Engineer: The target is an archaeal HEPN domain-containing protein: MCLAEVERCFNKGLLQKRGPSIDLARKSIRQADIFLKDAGKLIDSDMTRMSVLALYNAFFHAARALLFKDGIKERSHFCVARYVESEYVLNNRLDKRFVLFLDSLRDMRHNTQYSLDFVEVDEDLNIIYNTCLEFIGEMKKLIE
The starting nanobody, numbered sequentially like the target, is: EVQLVESGGGLVQAGGSLRLSCVASGIFLLPHKIAWYRQPPGNERDWVATIKIGGTDYADSVKGRFTVSRDNAKNTLYLQMNSLEPEDTATYYCWDEDDEIWGQGTLVTVSS

Predicted starting complex, target first:
Amino acid sequence: MCLAEVERCFNKGLLQKRGPSIDLARKSIRQADIFLKDAGKLIDSDMTRMSVLALYNAFFHAARALLFKDGIKERSHFCVARYVESEYVLNNRLDKRFVLFLDSLRDMRHNTQYSLDFVEVDEDLNIIYNTCLEFIGEMKKLIE
Amino acid sequence: EVQLVESGGGLVQAGGSLRLSCVASGIFLLPHKIAWYRQPPGNERDWVATIKIGGTDYADSVKGRFTVSRDNAKNTLYLQMNSLEPEDTATYYCWDEDDEIWGQGTLVTVSS
């Protein structure tokens, strides 16, 4: 259950309460924008493996903006996703699909030895890119 | 509401081919981890294959004969089954691991 996983994250110190900072949240969104721009260039250059890494970092920094806003420090990428799911998706403040994309890309990044079998279609990369644009937009709304 | 609907099952001769479809509604399939399972008559459901972003995994018993693919525009997962054997006779289900939702199943009968 998502709630049990986020509770374990706090108990293990993988999520820690800190002072909230809207300034850090905004900086995190700017980082997400930068990674997404890089991803677009990499996709256009058929650099599939690197584009996945850039897309993941774009999603991650966008998600991290919510943690900065809420005063949460992460030490685990897994726990960032659990926090967003618990506090935003389960409360109907964010569509579940964004966390599923975040999780899926994290798994891709973690399992780099399987990148040779990665999606052979550029269509998937463009869909992921456009979803990340959407996600960043939602993060901008949520931190206000 | 999330729903998965399988189709394409039927009667086929050994050595033949069949393509099953799993149409999703209420979700966009791409980020989901989706699997095919099959349930032979009188037996438990057996894992067949899983598709996710970054790849597909297959059970040893179907490798080289079965292929999973996804059509994002139609929000549909396919199972292409080639070189069918009587042992492939089963009700085939798609399973959304993330939503924990089963489809209703589609029956495949392979005659000798």

Analyst: All structures and effects on binding here are a model's computed estimates, not measurements.

Engineer: The first round pairs D57→K with D99→E. I'm worried they might wreck binding. Should I be?

Analyst: No, they should enhance it, and the pair becomes the parent for the next round. Position 57, in CDR2, has no lasting target contact before or after. In CDR3, E99 keeps the salt bridge that D99 makes with target K96. The contacts don't explain the gain, and neither swap can take sole credit.

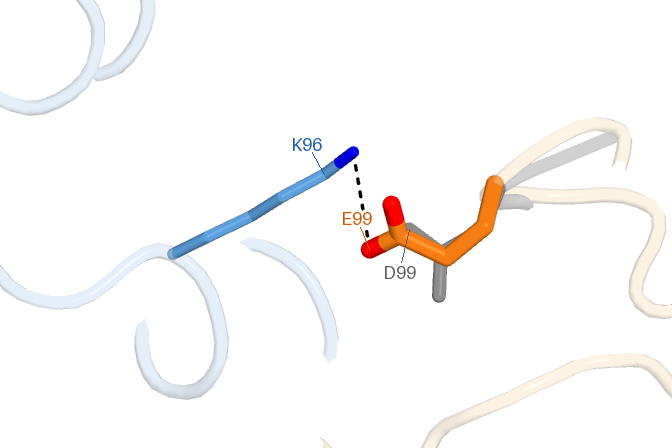
D99→E beside target K96, with the old side chain gray, the new one orange and the target's residues blue. Only one of the repeated predictions is pictured each time, with dashes for its possible hydrogen bonds; the description keeps to bonds found in a majority of the models.

Engineer: Does the variant with L30→I and H32→F, both in CDR1, enhance binding?

Analyst: No, predicted binding falls sharply, so the parent stays. L30 lies against target F101, D124 and I127, and H32 against L100. After the swaps, the model cannot place the binder reliably. Branching near the backbone at 30 or a larger, nonpolar ring at 32 could each upset the loop.

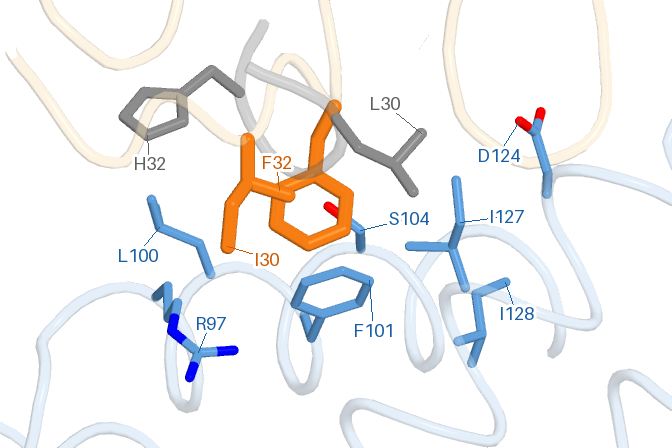
L30→I and H32→F with target L100, F101, D124 and I127.

Engineer: In the model, does I53→V tighten or loosen the complex?

Analyst: It loosens the modelled complex greatly and is dropped. I53, in CDR2, touches target F101, S104, M108 and I128. Valine holds on to only S104 and M108, so it is probably too short to fill this largely hydrophobic patch.

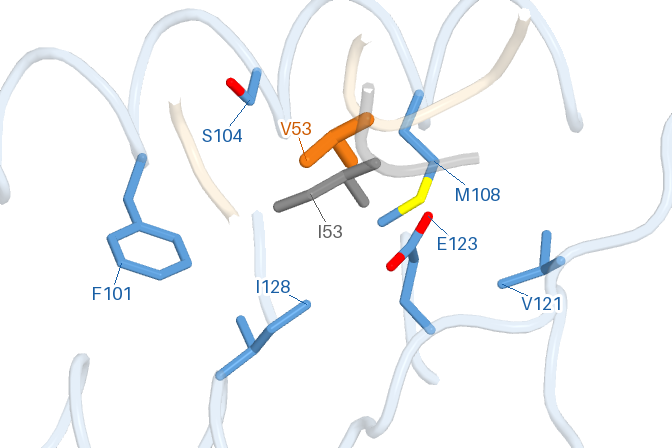
I53→V with target F101, S104, M108 and I128.

Engineer: Should I worry about F28→Y together with E99→P?

Analyst: Yes, binding is predicted to worsen, and we keep the parent. F28, in CDR1, rests on target F101 and I127, while tyrosine keeps only F101. Proline cannot form the salt bridge to target K96, though binder D98 takes it over and leaves L100. In the framework, R70 switches from target D124 to E123, and N72 loses its hydrogen bond to D124. Either swap could be responsible.

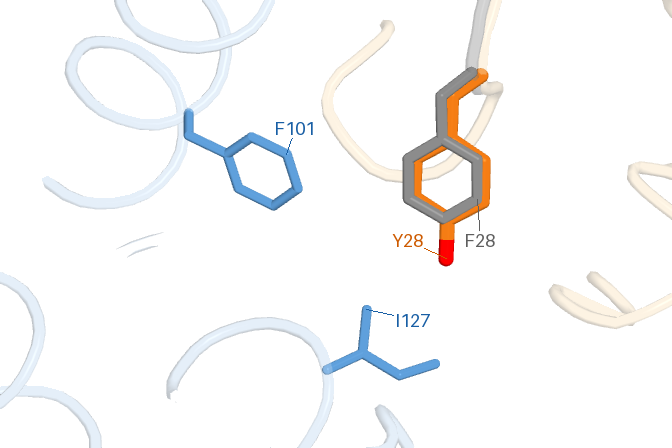
F28→Y with target F101 and I127.

Engineer: Does combining I53→L with E97→K improve binding?

Analyst: Yes, the prediction improves, and this becomes the parent. Leucine gives up target F101 but reaches L105, while keeping S104, M108 and I128. Binder position 97, in CDR3, makes no stable contact as either residue. Leucine's shape may suit the patch better, but the accompanying charge reversal could also contribute.

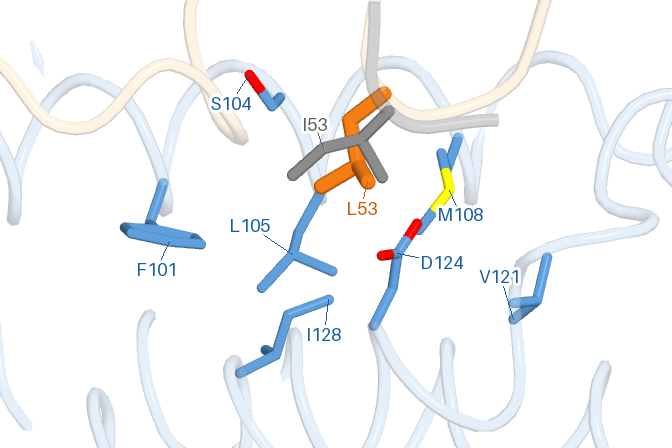
I53→L with target F101, S104, L105, M108 and I128.

Engineer: Does L53→Y tighten or loosen the modelled complex?

Analyst: It loosens it considerably, so leucine stays. Tyrosine still meets target S104, M108 and I128 but misses L105, and binder R70 loses its salt bridge to D124. The rigid ring and its hydroxyl probably fit poorly here.

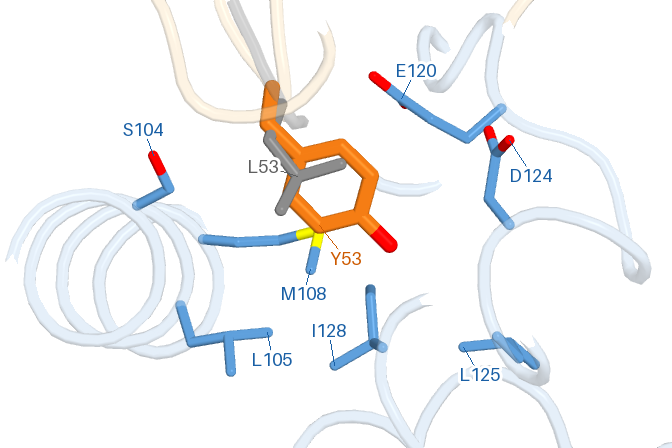
L53→Y with target S104, L105, M108, D124 and I128.

Engineer: I'm worried P31→Y might wreck binding. Should I be?

Analyst: Yes, predicted binding is much worse, and the swap is discarded. P31, in CDR1, nestles against target L100 and F101, and its backbone hydrogen-bonds to S104. With tyrosine, no dependable binding arrangement emerges. Extra bulk and the loss of proline's backbone restraint are both plausible causes.

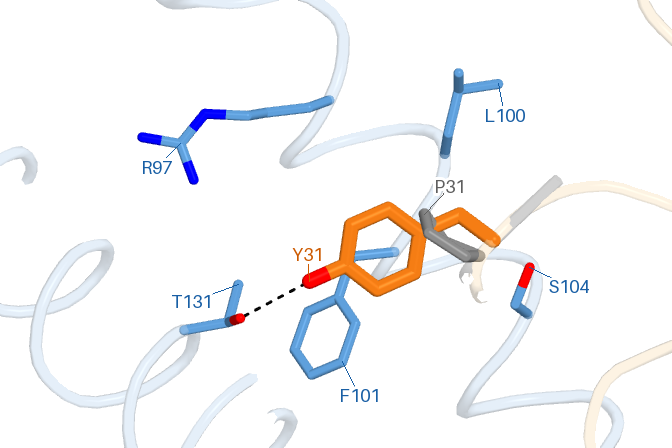
P31→Y with target L100, F101 and S104.

Engineer: Do G54→M and D98→Q together enhance binding?

Analyst: No, predicted binding is about the same, and the parent stands. G54, in CDR2, only grazes target M108, whereas methionine settles against M108 and L125. Q98 keeps target L100 but loses D98's backbone hydrogen bond to K96. The binder also shifts, bringing its K52 and K57 against target Y114 and its T56 into a backbone hydrogen bond with S115. The gains and losses may simply cancel.

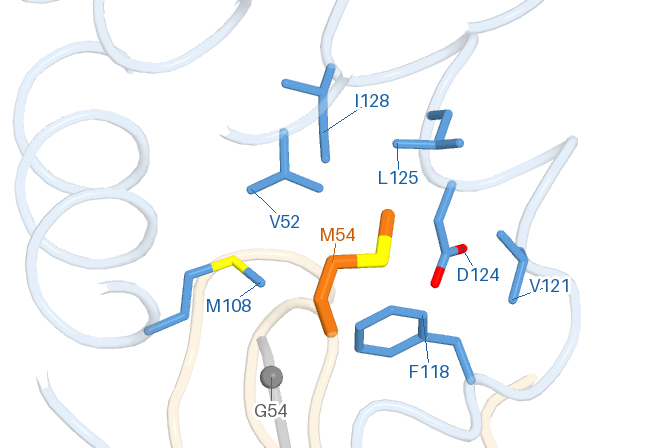
G54→M with target M108 and L125.

Engineer: What does P31→L do to the modelled complex?

Analyst: It loosens it severely, so proline remains. The model again finds no convincing placement to replace proline's fit against target L100, F101 and S104. Leucine is smaller than tyrosine and fully nonpolar, so hydrophobicity alone seems insufficient here.

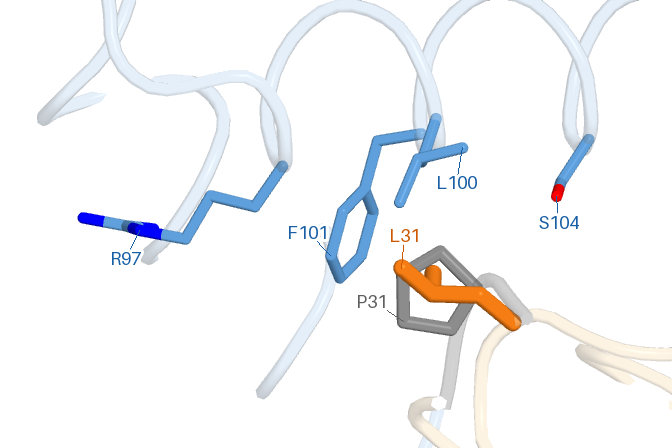
P31→L with target L100, F101 and S104.

Engineer: Is L53→F anything to worry about?

Analyst: Yes, binding is predicted to fall steeply, and the parent is unchanged. Phenylalanine trades target L105 for F101, giving it the same partners as the original isoleucine, so contacts alone don't explain the loss. With both rings faring badly, tyrosine's hydroxyl is unlikely to be the whole problem. The patch appears to prefer a medium-sized aliphatic chain.

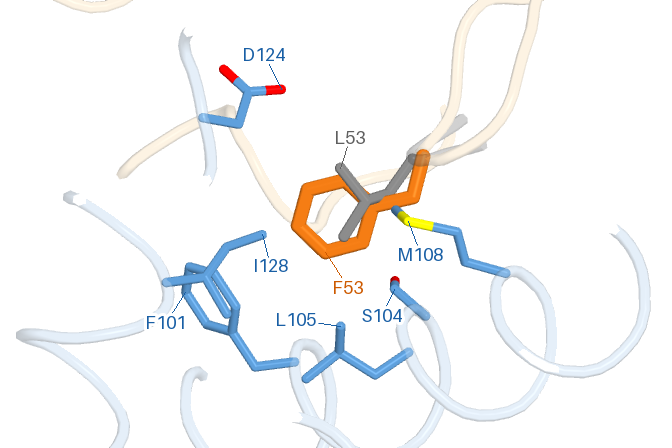
L53→F with target F101, S104, L105, M108 and I128.

Engineer: Does the L30→M variant enhance binding?

Analyst: Yes, it is predicted to, and it becomes the parent. Methionine keeps target F101 and I127 and exchanges D124 for I128, so its flexible chain may reach the hydrophobic surface better. Nearby, binder R70 moves its salt bridge from target D124 to E123, which also meets L53 and accepts a hydrogen bond from G54's backbone. Binder N72 gives up its hydrogen bond to D124.

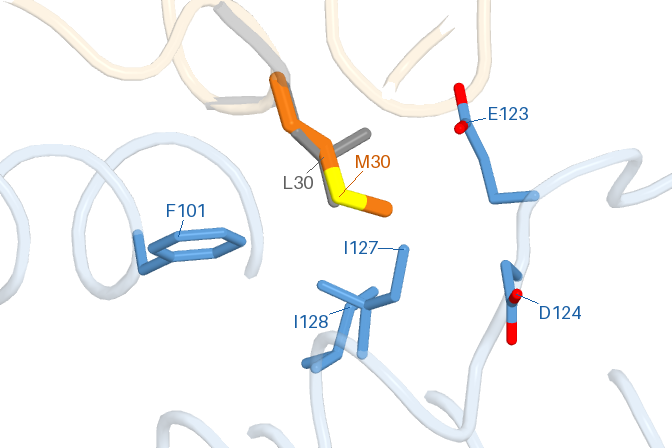
L30→M with target F101, E123, D124, I127 and I128.

Engineer: In the model, does T56→I tighten or loosen the complex?

Analyst: It tightens the modelled complex and is carried forward. T56, in CDR2, has no persistent contact. Isoleucine leans on target V121 and pairs backbone to backbone with V119. Binder G54 pairs likewise with V121, K52 meets F118, and M30 adds E123. Backbone hydrogen bonds from binder P31 to S104 and D98 to K96 disappear. Replacing a hydroxyl with a hydrocarbon branch probably helps CDR2 lie along this target loop.

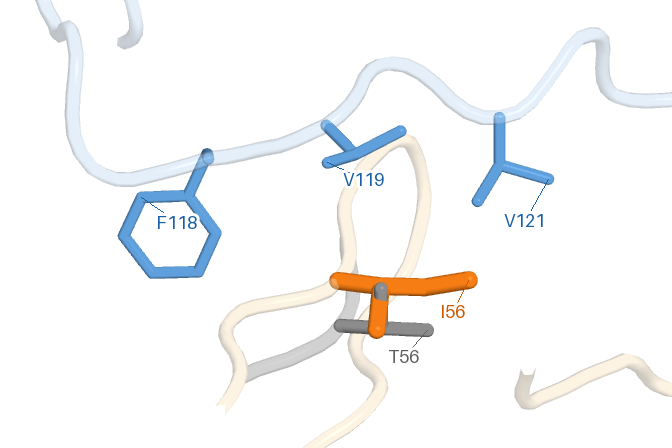
T56→I with target F118, V119 and V121.

Engineer: I'm worried about G55→L, right next door. Should I be?

Analyst: Yes, predicted binding worsens, so glycine stays. G55 sits lightly against target F118, V119 and V121, while leucine only brushes N111. Binder G54 loses its backbone pairing with V121, K52 leaves F118 and M30 leaves E123, although P31 regains its bond to S104. Glycine's small size or flexibility probably lets the two loops come close.

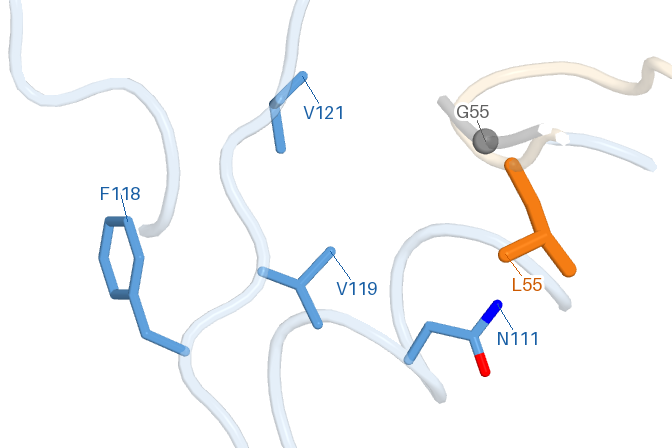
G55→L with target N111, F118, V119 and V121.

Engineer: Does P31→V enhance binding?

Analyst: No, it reduces predicted binding and is not kept. Valine touches target L100 and F101, as proline does. Binder M30 loses F101 while L53 picks it up, and D98 recovers its backbone bond to K96. The drop is milder than with leucine or tyrosine, though from a different parent. That suggests compactness matters, and that proline's ring also helps shape CDR1.

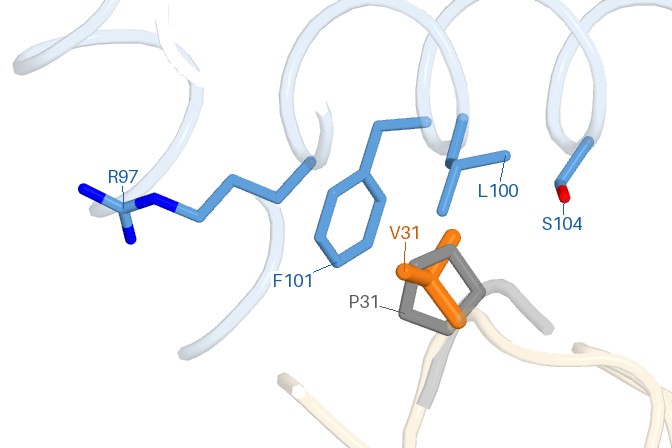
P31→V with target L100 and F101.

Engineer: Does E99→K tighten or loosen the modelled complex?

Analyst: It loosens it, so glutamate stays. The salt bridge to target K96 gives way to a glancing contact between two positive side chains, which presumably repel. Binder P31 recovers its hydrogen bond to S104, apparently without making up the loss.

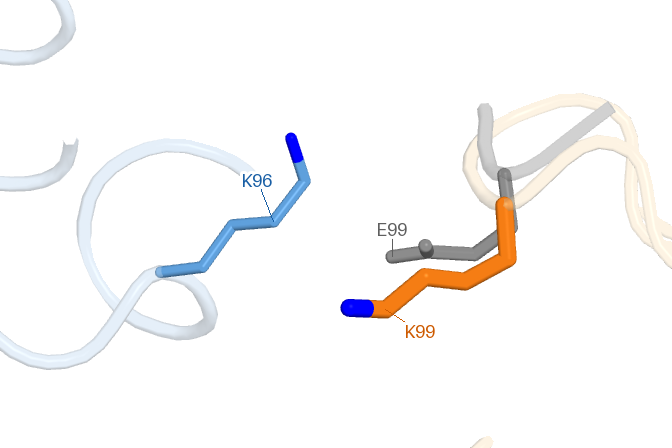
E99→K beside target K96.

Engineer: Should I worry about F28→W?

Analyst: Yes, binding is predicted to weaken, and the parent stands. Tryptophan has no lasting hold on the target, where phenylalanine covers F101 and I127. Binder N72 also loses I127, though P31's bond to S104 returns. The larger ring probably cannot fit the same space.

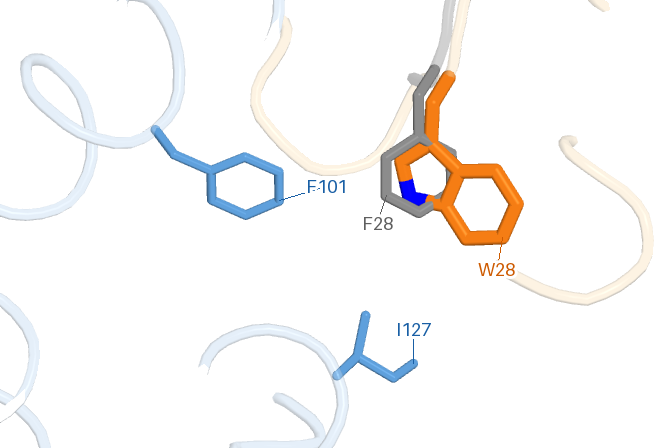
F28→W with target F101 and I127.

Engineer: Which design comes out best overall?

Analyst: The one carrying L30→M, I53→L, T56→I, D57→K, E97→K and D99→E. It is predicted to bind far better than the start, with a confidently modelled interface: EVQLVESGGGLVQAGGSLRLSCVASGIFLMPHKIAWYRQPPGNERDWVATIKLGGIKYADSVKGRFTVSRDNAKNTLYLQMNSLEPEDTATYYCWDKDEEIWGQGTLVTVSS

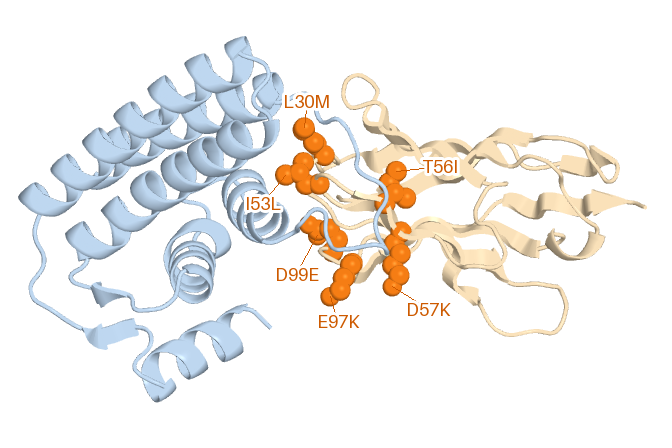
The whole final complex, with the target pale blue, the binder pale orange and side chains that differ from the start as orange spheres.

Engineer: So what does this target want from a binder?

Analyst: The predictions favor closely fitting nonpolar side chains on its helices. In CDR1, that means phenylalanine at 28 and flexible methionine at 30 against target F101 and I127, with compact proline at 31 on L100 and F101. In CDR2, it means leucine at 53 among target L105, M108 and I128. Glycine at 55 and isoleucine at 56 appear to support backbone pairing with target V119 and V121.

Complementary charges surround this core in the final model. Binder E99 pairs with target K96, R70 with E123, K52 with D107 and K57 with D117, though only position 99 is tested alone.

The predictions argue against valine or aromatic rings at 53, replacing proline at 31, tryptophan at 28, bulk at 55 and a positive charge at 99.